Q: A tryptophan sits in a loop of our target, an exosome protein from a Thermoprotei archaeon. How does a 73-residue minibinder meet it?

The target: MKRDAPIIVETFSHATEDIDKVKKAILALFPEEYHEKIKIEEEYVTGHWNNPIVILRVKIIGSLKDIFLKRFSHLLSNGDKDYLKRTLHLRLDNAKNLYLRIDKQAAYKGLIFLDERKDDVIKIKIPLVEKWSDKKRILEKLEKMGIVS

The starting binder: GELPEEEYEKELTSYLARGTLASYSYAFSLVKQNPSLSKEKTKEILRKYKDKAKENPFFNGEAEKQIDKILSQ

Predicted complex (target, then binder):
């Protein structure tokens, strides 16, 4: 069985925002040498008041997954890694996808801060591809990935 | 549909007080969808928050442009 389920990075760009800068916030999650290889998909939707929104999405596959995770774990503070560990039960779905949100403005500046807000964040979905519900094995995998400590 | 005036003012203030460019985008569309409500109260609320949008790194000038347009009506 191959592990080709993508990591999904997604954020909104509103009419009041410079979309190129929002795209740069997404790119900042990757080392600069990979930026030309990152395809940012655009989906046009409307918000609650029919306000225009562009959903910016990157599907991370293959060797880019390890490259992304290495940088993410490097930039994530030890305090936030501990917080993720303590709150893991709130962030996993039944299909063993890990859901994270980070501060969008901080990402533009090259910083990764966990954020609990419903909007103005970058959302990250990490499929763990675990068929077991063994919490211990999930924690071991996340520690190996460097996301919790 | 249009909101009762008190609810409209509460929602508009709430969006603008959050201070994100996303919340400003929601605020402008809220104003657009409630055209029969008091323009003077809308302007009063908008003036309070006019300059906050510039602090966001993603600022593109649109929030200021929209506020100025509404204020000039």
């Amino acid at each position: 069985m191959k592990r080709d389920a993508p990591i999904i990075v997604e954020t909104f760009s509103h009419a009041t925002e410079d979309i190129d800068k929002v795209k740069k916030a997404i790119l900042a999650l990757f080392p600069e040498e990979y930026h030309e290889k990152i395809k940012i998909e655009e989906e046009y939707v409307t918000g609650h008041w029919n306000n225009p929104i562009v959903i910016l999405r990157v599907k991370i596959i293959g060797s880019l997954k390890d490259i992304f995770l290495k940088r993410f774990s490097h930039l994530l503070s030890n305090g936030d890694k501990d917080y993720l560990k303590r709150t893991l039960h709130l962030r996993l779905d039944n299909a063993k996808n890990l859901y994270l949100r980070i501060d969008k403005q901080a990402a533009y500046k090259g910083l990764i801060f966990l954020d609990e807000r419903k909007d103005d964040v970058i959302k990250i979905k990490i499929p763990l591809v675990e068929k077991w519900s063994d919490k211990k094995r999930i924690l071991e995998k996340l520690e190996k990935m460097g996301i919790v400590s | 549909g249009e909101l009762p005036e008190e609810e409209y003012e509460k929602e508009l203030t709430s969006y603008l007080a959050r201070g994100t460019l996303a919340s400003y985008s929601y605020a402008f569309s809220l104003v657009k969808q409630n055209p029969s409500l008091s323009k003077e109260k809308t302007k009063e609320i908008l003036r309070k928050y006019k300059d906050k949008a510039k602090e966001n790194p993603f600022f593109n000038g649109e929030a200021e442009k929209q506020i100025d347009k509404i204020l000039s009506q």

A: Binder L3, Y15, Y26, S29, L30 and Q33 surround that tryptophan, W49. Other binder residues meet the target's H14 to D18 loop and nearby helices. Every structure and binding effect here is a model's plausible guess, with nothing measured. Each trial makes swaps in the template, the best binder so far.

Q: Trial 1 swaps F to H at position 28 and F to K at position 58. F28 rests on target T16. F58 lies against target E17, K21, V22, A25, K104, Q105 and Y108, with a backbone hydrogen bond to D18.

A: Computed binding goes down sharply, and no reliable pose emerges. A charged lysine probably suits a pocket lined with two target lysines poorly, though either swap could be responsible.

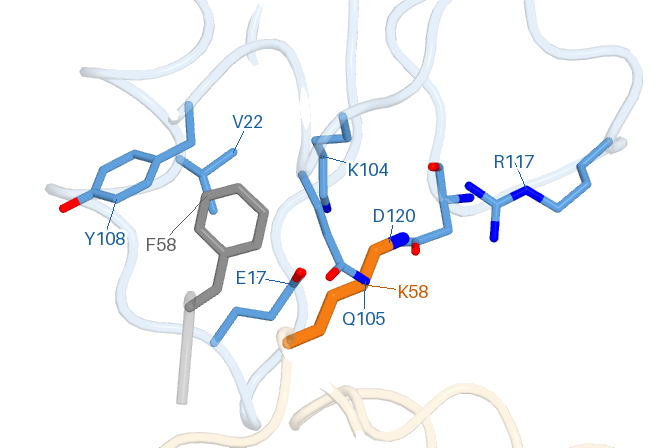
F to K at position 58 on the template's pose, near V22, K104 and Y108, with the old side chain gray, the new orange and target residues blue. Here and below, any dashes link polar atoms that lie close in one sampled model; some don't hold up in repeat predictions, and the text doesn't count them.

Q: Trial 2 swaps R to E at position 18, which forms a salt bridge with target D119, and F to V at position 58, in that pocket.

A: The variant is predicted to bind far more weakly, and its placement is uncertain. Glutamate may repel D119, and valine would fill less of the pocket.

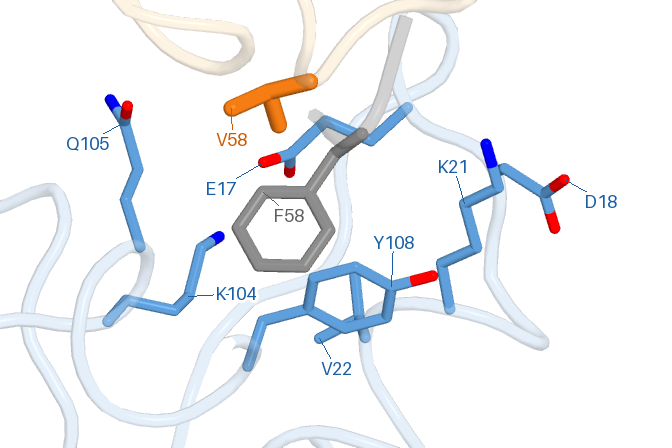
F to V at position 58, overlaid on the template's pose near K21, V22 and Y108.

Q: Trial 3 changes the same salt bridge and pocket residues: R to D at position 18, F to I at position 58.

A: It comes out far behind in the prediction, again without a dependable pose. Aspartate would also oppose D119, and branched isoleucine probably cannot mimic a flat ring.

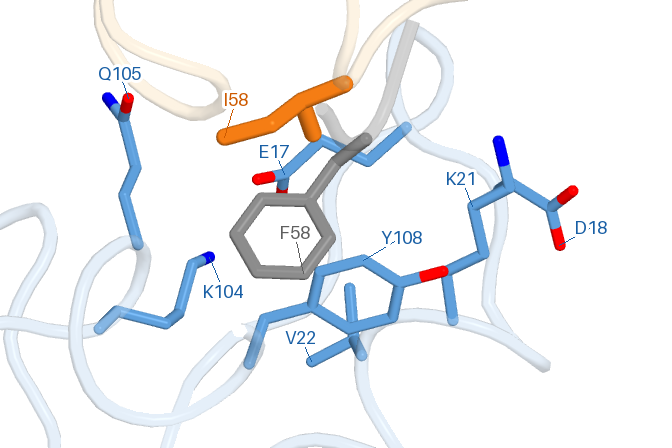
F to I at position 58, overlaid on the template's pose near K21, V22 and Y108.

Q: Trial 4 swaps Y to F at position 24, which grazes target T16, and K to E at position 69, which has no lasting target contact.

A: Computed binding goes up, and both swaps enter the template. F24 still only grazes T16, and E69 has no regular partner. However, binder N60 gains a backbone hydrogen bond with T16, and binder A63 now leans on it. The benefit may be indirect, and neither swap can be credited alone.

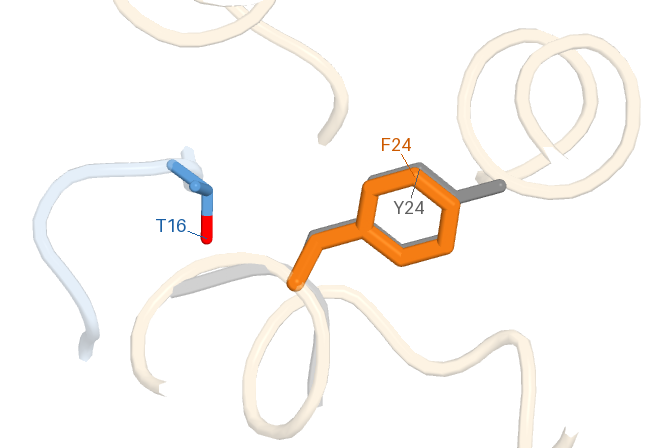
Y to F at position 24, beside target T16.

Q: Trial 5 swaps L to S at position 21 and L to Q at position 30. L21 covers target T16 and E17, its backbone hydrogen-bonding to T16, while L30 touches W49.

A: This underperforms badly in silico, leaving no trustworthy pose. Both swaps replace leucine with a polar side chain, probably sacrificing hydrophobic packing.

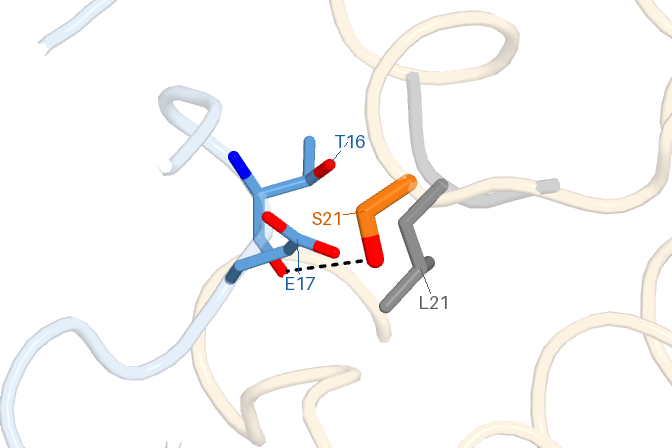
L to S at position 21, beside target T16 and E17.

Q: Trial 6 swaps F to M at position 58, in the pocket, and A to L at position 63, against target T16.

A: It is predicted to bind much more weakly. M58 only skims target D103 and Q105, and L63 has no stable contact. Binder N60 loses its hydrogen bond to E17 and its contact with D18, and binder Y26 leaves G47. Methionine seems unable to anchor the loop, though leucine's bulk may also interfere.

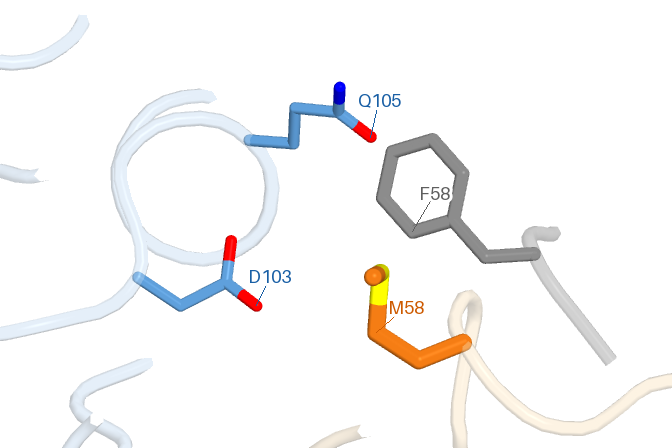
F to M at position 58 near D103 and Q105, with the old binder overlaid on the new pose.

Q: Trial 7 swaps S to H at position 29, against target W49 and N51, and A to Q at position 63, against T16.

A: Computed binding goes down steeply, and the model cannot place the binder with confidence. Both side chains grow, perhaps beyond the space available.

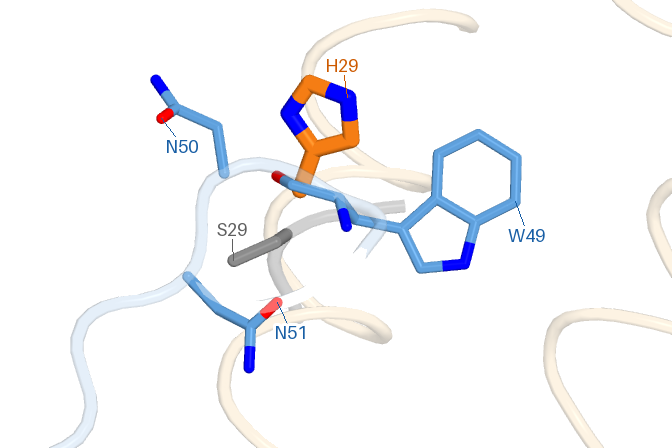
S to H at position 29, overlaid on the template's pose near W49 and N51.

Q: Trial 8 swaps L to E at position 21, on target T16 and E17, and N to F at position 60. N60 nestles against T16 through D18 and hydrogen-bonds to the backbone of A15, T16 and E17.

A: The pair comes out far behind in the prediction, with no settled pose. Phenylalanine lacks asparagine's hydrogen-bonding amide, and glutamate may repel E17.

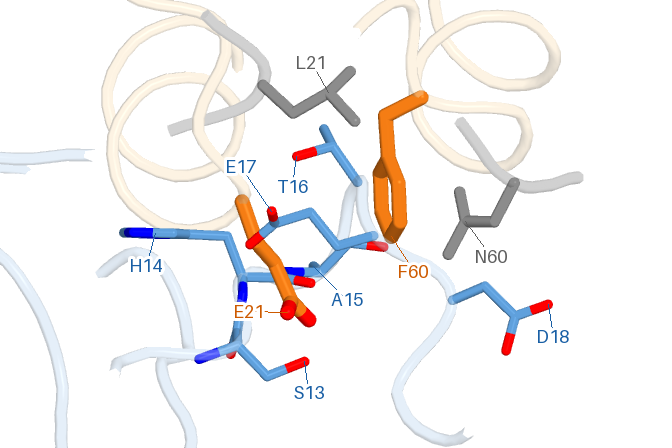
N to F at position 60 and L to E at position 21, overlaid on the template's pose along H14 to D18.

Q: Trial 9 swaps F to Y at position 58, in the pocket, and E to L at position 62, currently without a regular target contact.

A: It underperforms heavily in silico, and the pose is unreliable. The pocket may lack room even for an added hydroxyl, although L62 could contribute.

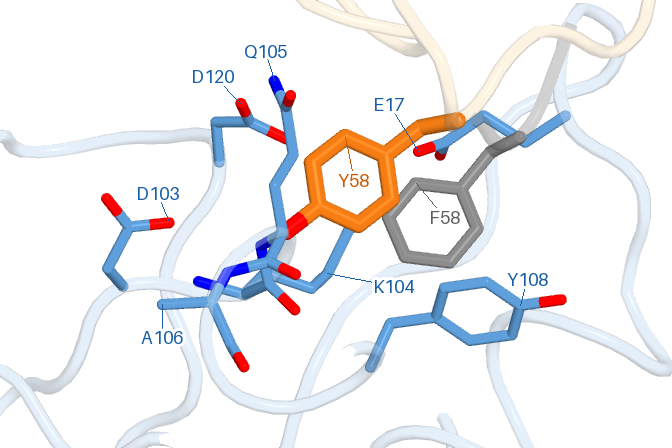
F to Y at position 58, overlaid on the template's pose near K104, Q105 and Y108.

Q: Trial 10 swaps L to V at position 3, touching target W49, and N to E at position 60, bonded to the target's loop backbone.

A: Predicted binding is far weaker, with no convincing pose. Glutamate's side chain cannot donate hydrogen bonds and would sit beside acidic E17 and D18. Valine may also fall short of W49.

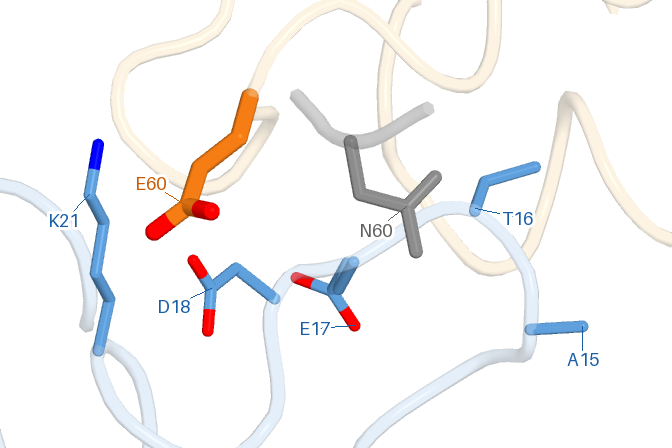
N to E at position 60, overlaid on the template's pose near A15, E17 and D18.

Q: Trial 11 swaps P to D at position 57 and F to L at position 59. P57 rests on target Q105 and Y108, its backbone hydrogen-bonding to K21. F59 just brushes T16.

A: Computed binding goes down a long way, and the binder's position is unresolved. Proline's rigidity and F59's bulk may help shape the loop that presents binder F58.

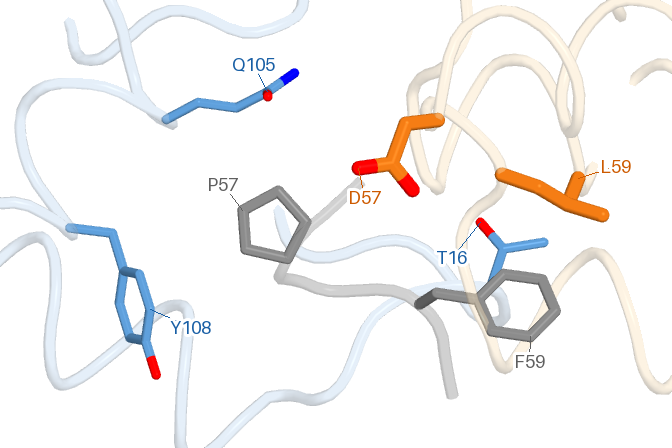
P to D at position 57 and F to L at position 59, overlaid on the template's pose near T16, Q105 and Y108.

Q: Trial 12 swaps L to M at position 21, on target T16 and E17, and Y to L at position 26, which now meets G47, H48, W49 and N51.

A: This comes out well behind in the prediction. M21 makes only glancing contact with T16, without the backbone hydrogen bond, and L26 retains only W49. Both replacements seem to fit their loops less closely.

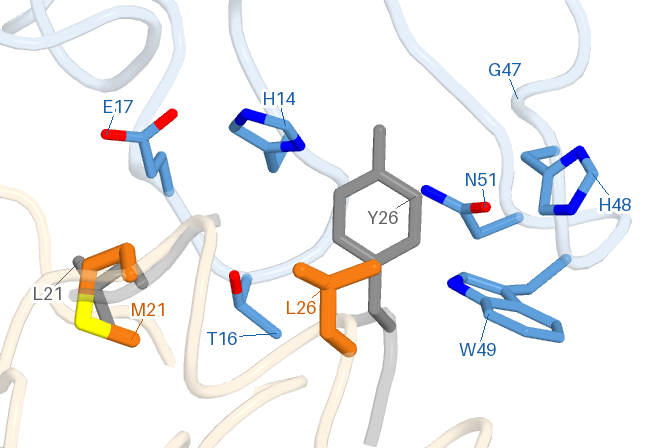
Y to L at position 26 and L to M at position 21, near T16, H48, W49 and N51.

Q: Trial 13 swaps Y to F at position 26, on the target's W49 loop, and A to I at position 63, on T16.

A: The variant is predicted to bind far more weakly, and no firm pose appears. Tyrosine's hydroxyl could matter, but every enlargement at position 63 has accompanied a large loss, so crowding is also plausible.

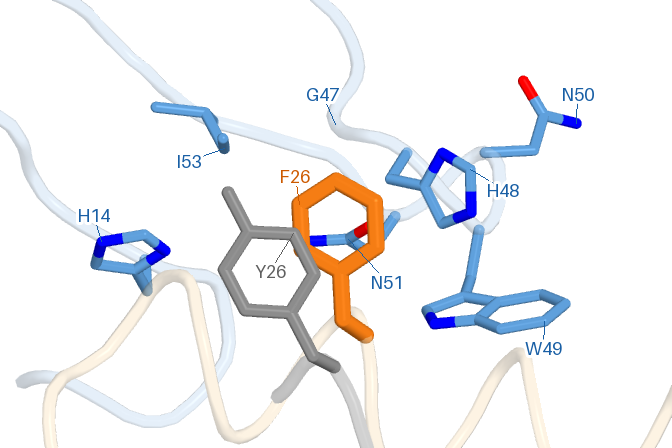
Y to F at position 26, overlaid on the template's pose near H14, H48, W49 and N51.

Q: Trial 14 swaps S to N at position 25, now against target T16, and F to A at position 58, in the pocket.

A: It underperforms greatly in silico, with its placement in doubt. Alanine would leave the pocket mostly empty, and asparagine may crowd T16.

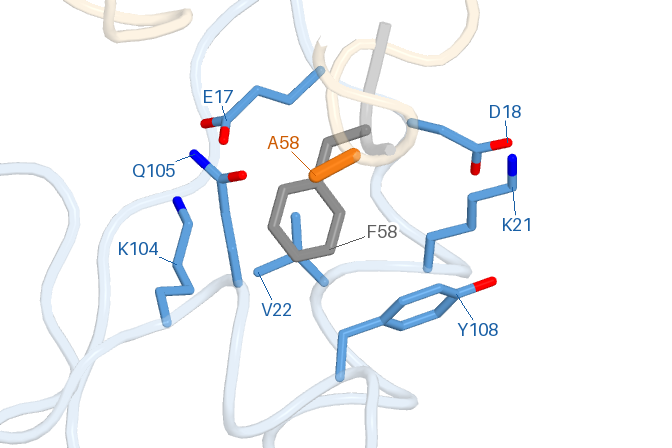
F to A at position 58, overlaid on the template's pose near K21, V22 and Y108.

Q: Trial 15 swaps Y to F at position 15, which touches and hydrogen-bonds to target W49, and F to E at position 58, in the pocket.

A: Computed binding goes down drastically, without a credible pose. F15 lacks the hydroxyl for that bond, and E58 would put a charge near V22 and acidic E17, probably a poor substitute for a nonpolar ring.

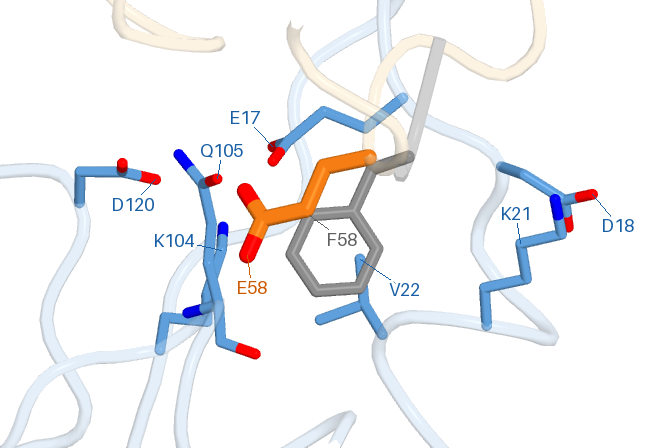
F to E at position 58, overlaid on the template's pose near E17, V22 and K104.

Q: Trial 16 swaps Q to A at position 33 and N to S at position 56. Q33 lies on target W49 and hydrogen-bonds to its backbone. N56 lightly touches Q105 and D120.

A: The pair outperforms the template in silico and is carried forward. A33 only grazes W49, and S56 grazes Q105. Binder S25 and S29 gain hydrogen bonds to target N51, and binder Y26 trades G47 and W49 for H14, while binder N60 loses its backbone bond with T16. The smaller side chains may let the helix settle toward N51, though their separate effects are unknown.

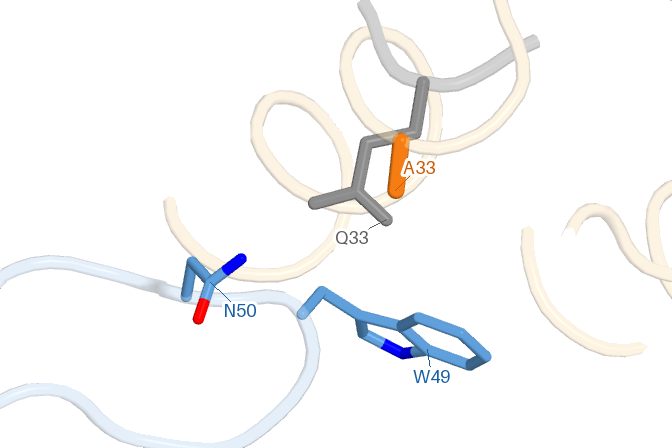
Q to A at position 33, beside target W49 and N50.

Q: Trial 17 swaps Y to I at position 26, now against target H14, H48 and N51, and P to T at position 57, on Q105 and Y108 with its backbone bond to K21.

A: It comes out behind in the prediction, so the template stands. T57 keeps K21 and Y108 and adds hydrogen bonds to Q105, but I26 touches only W49. Binder R18 loses its salt bridge, and both serine bonds to N51 disappear. Those losses probably outweigh the gains.

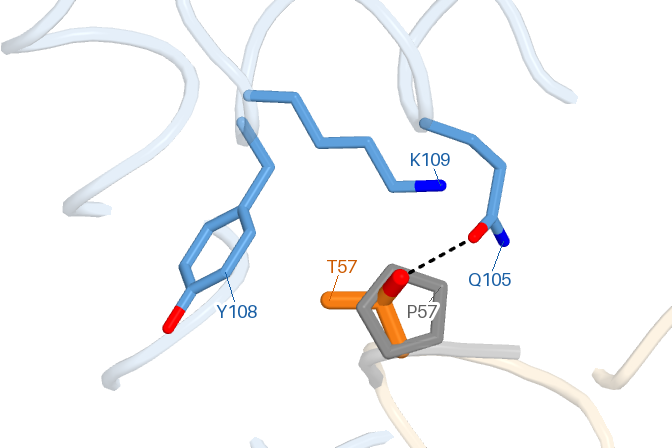
P to T at position 57, near target Q105, Y108 and K109.

Q: Which design is best overall, and what does this target want?

A: The best comes from trial 16, combining Y to F at position 24, Q to A at position 33, N to S at position 56 and K to E at position 69. It has a confidently modelled interface and is predicted to bind far more tightly than the start.

Its sequence: GELPEEEYEKELTSYLARGTLASFSYAFSLVKANPSLSKEKTKEILRKYKDKAKESPFFNGEAEKQIDEILSQ

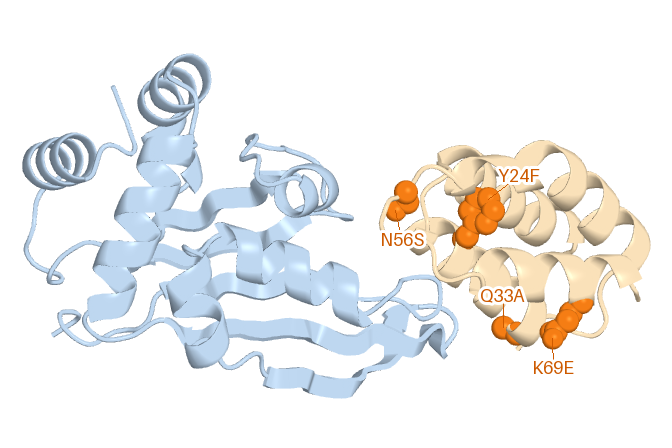
The final complex, with the target pale blue, the binder pale orange and side chains changed from the start as orange spheres.

A: Swaps always came in pairs, so single-position preferences are inferences. The predictions favor phenylalanine at binder position 58, in the pocket between the target's helices, with P57 beside it. Along the target's H14 to D18 loop, they favor the hydrogen-bonding amide of N60, nonpolar L21 and F28, and a small alanine at 63. Target W49 suits a surround of binder L3, Y15 and L30. Binder Y26 spans target H14, H48 and N51, small serines at 25 and 29 bond to N51, and positive R18 pairs with target D119.

The predictions argue against replacing F58, even with tyrosine, against acids at 18, 21 or 60, against aliphatic residues at 26, and against added bulk at 25, 29 or 63. They favor keeping this core and adjusting its edges.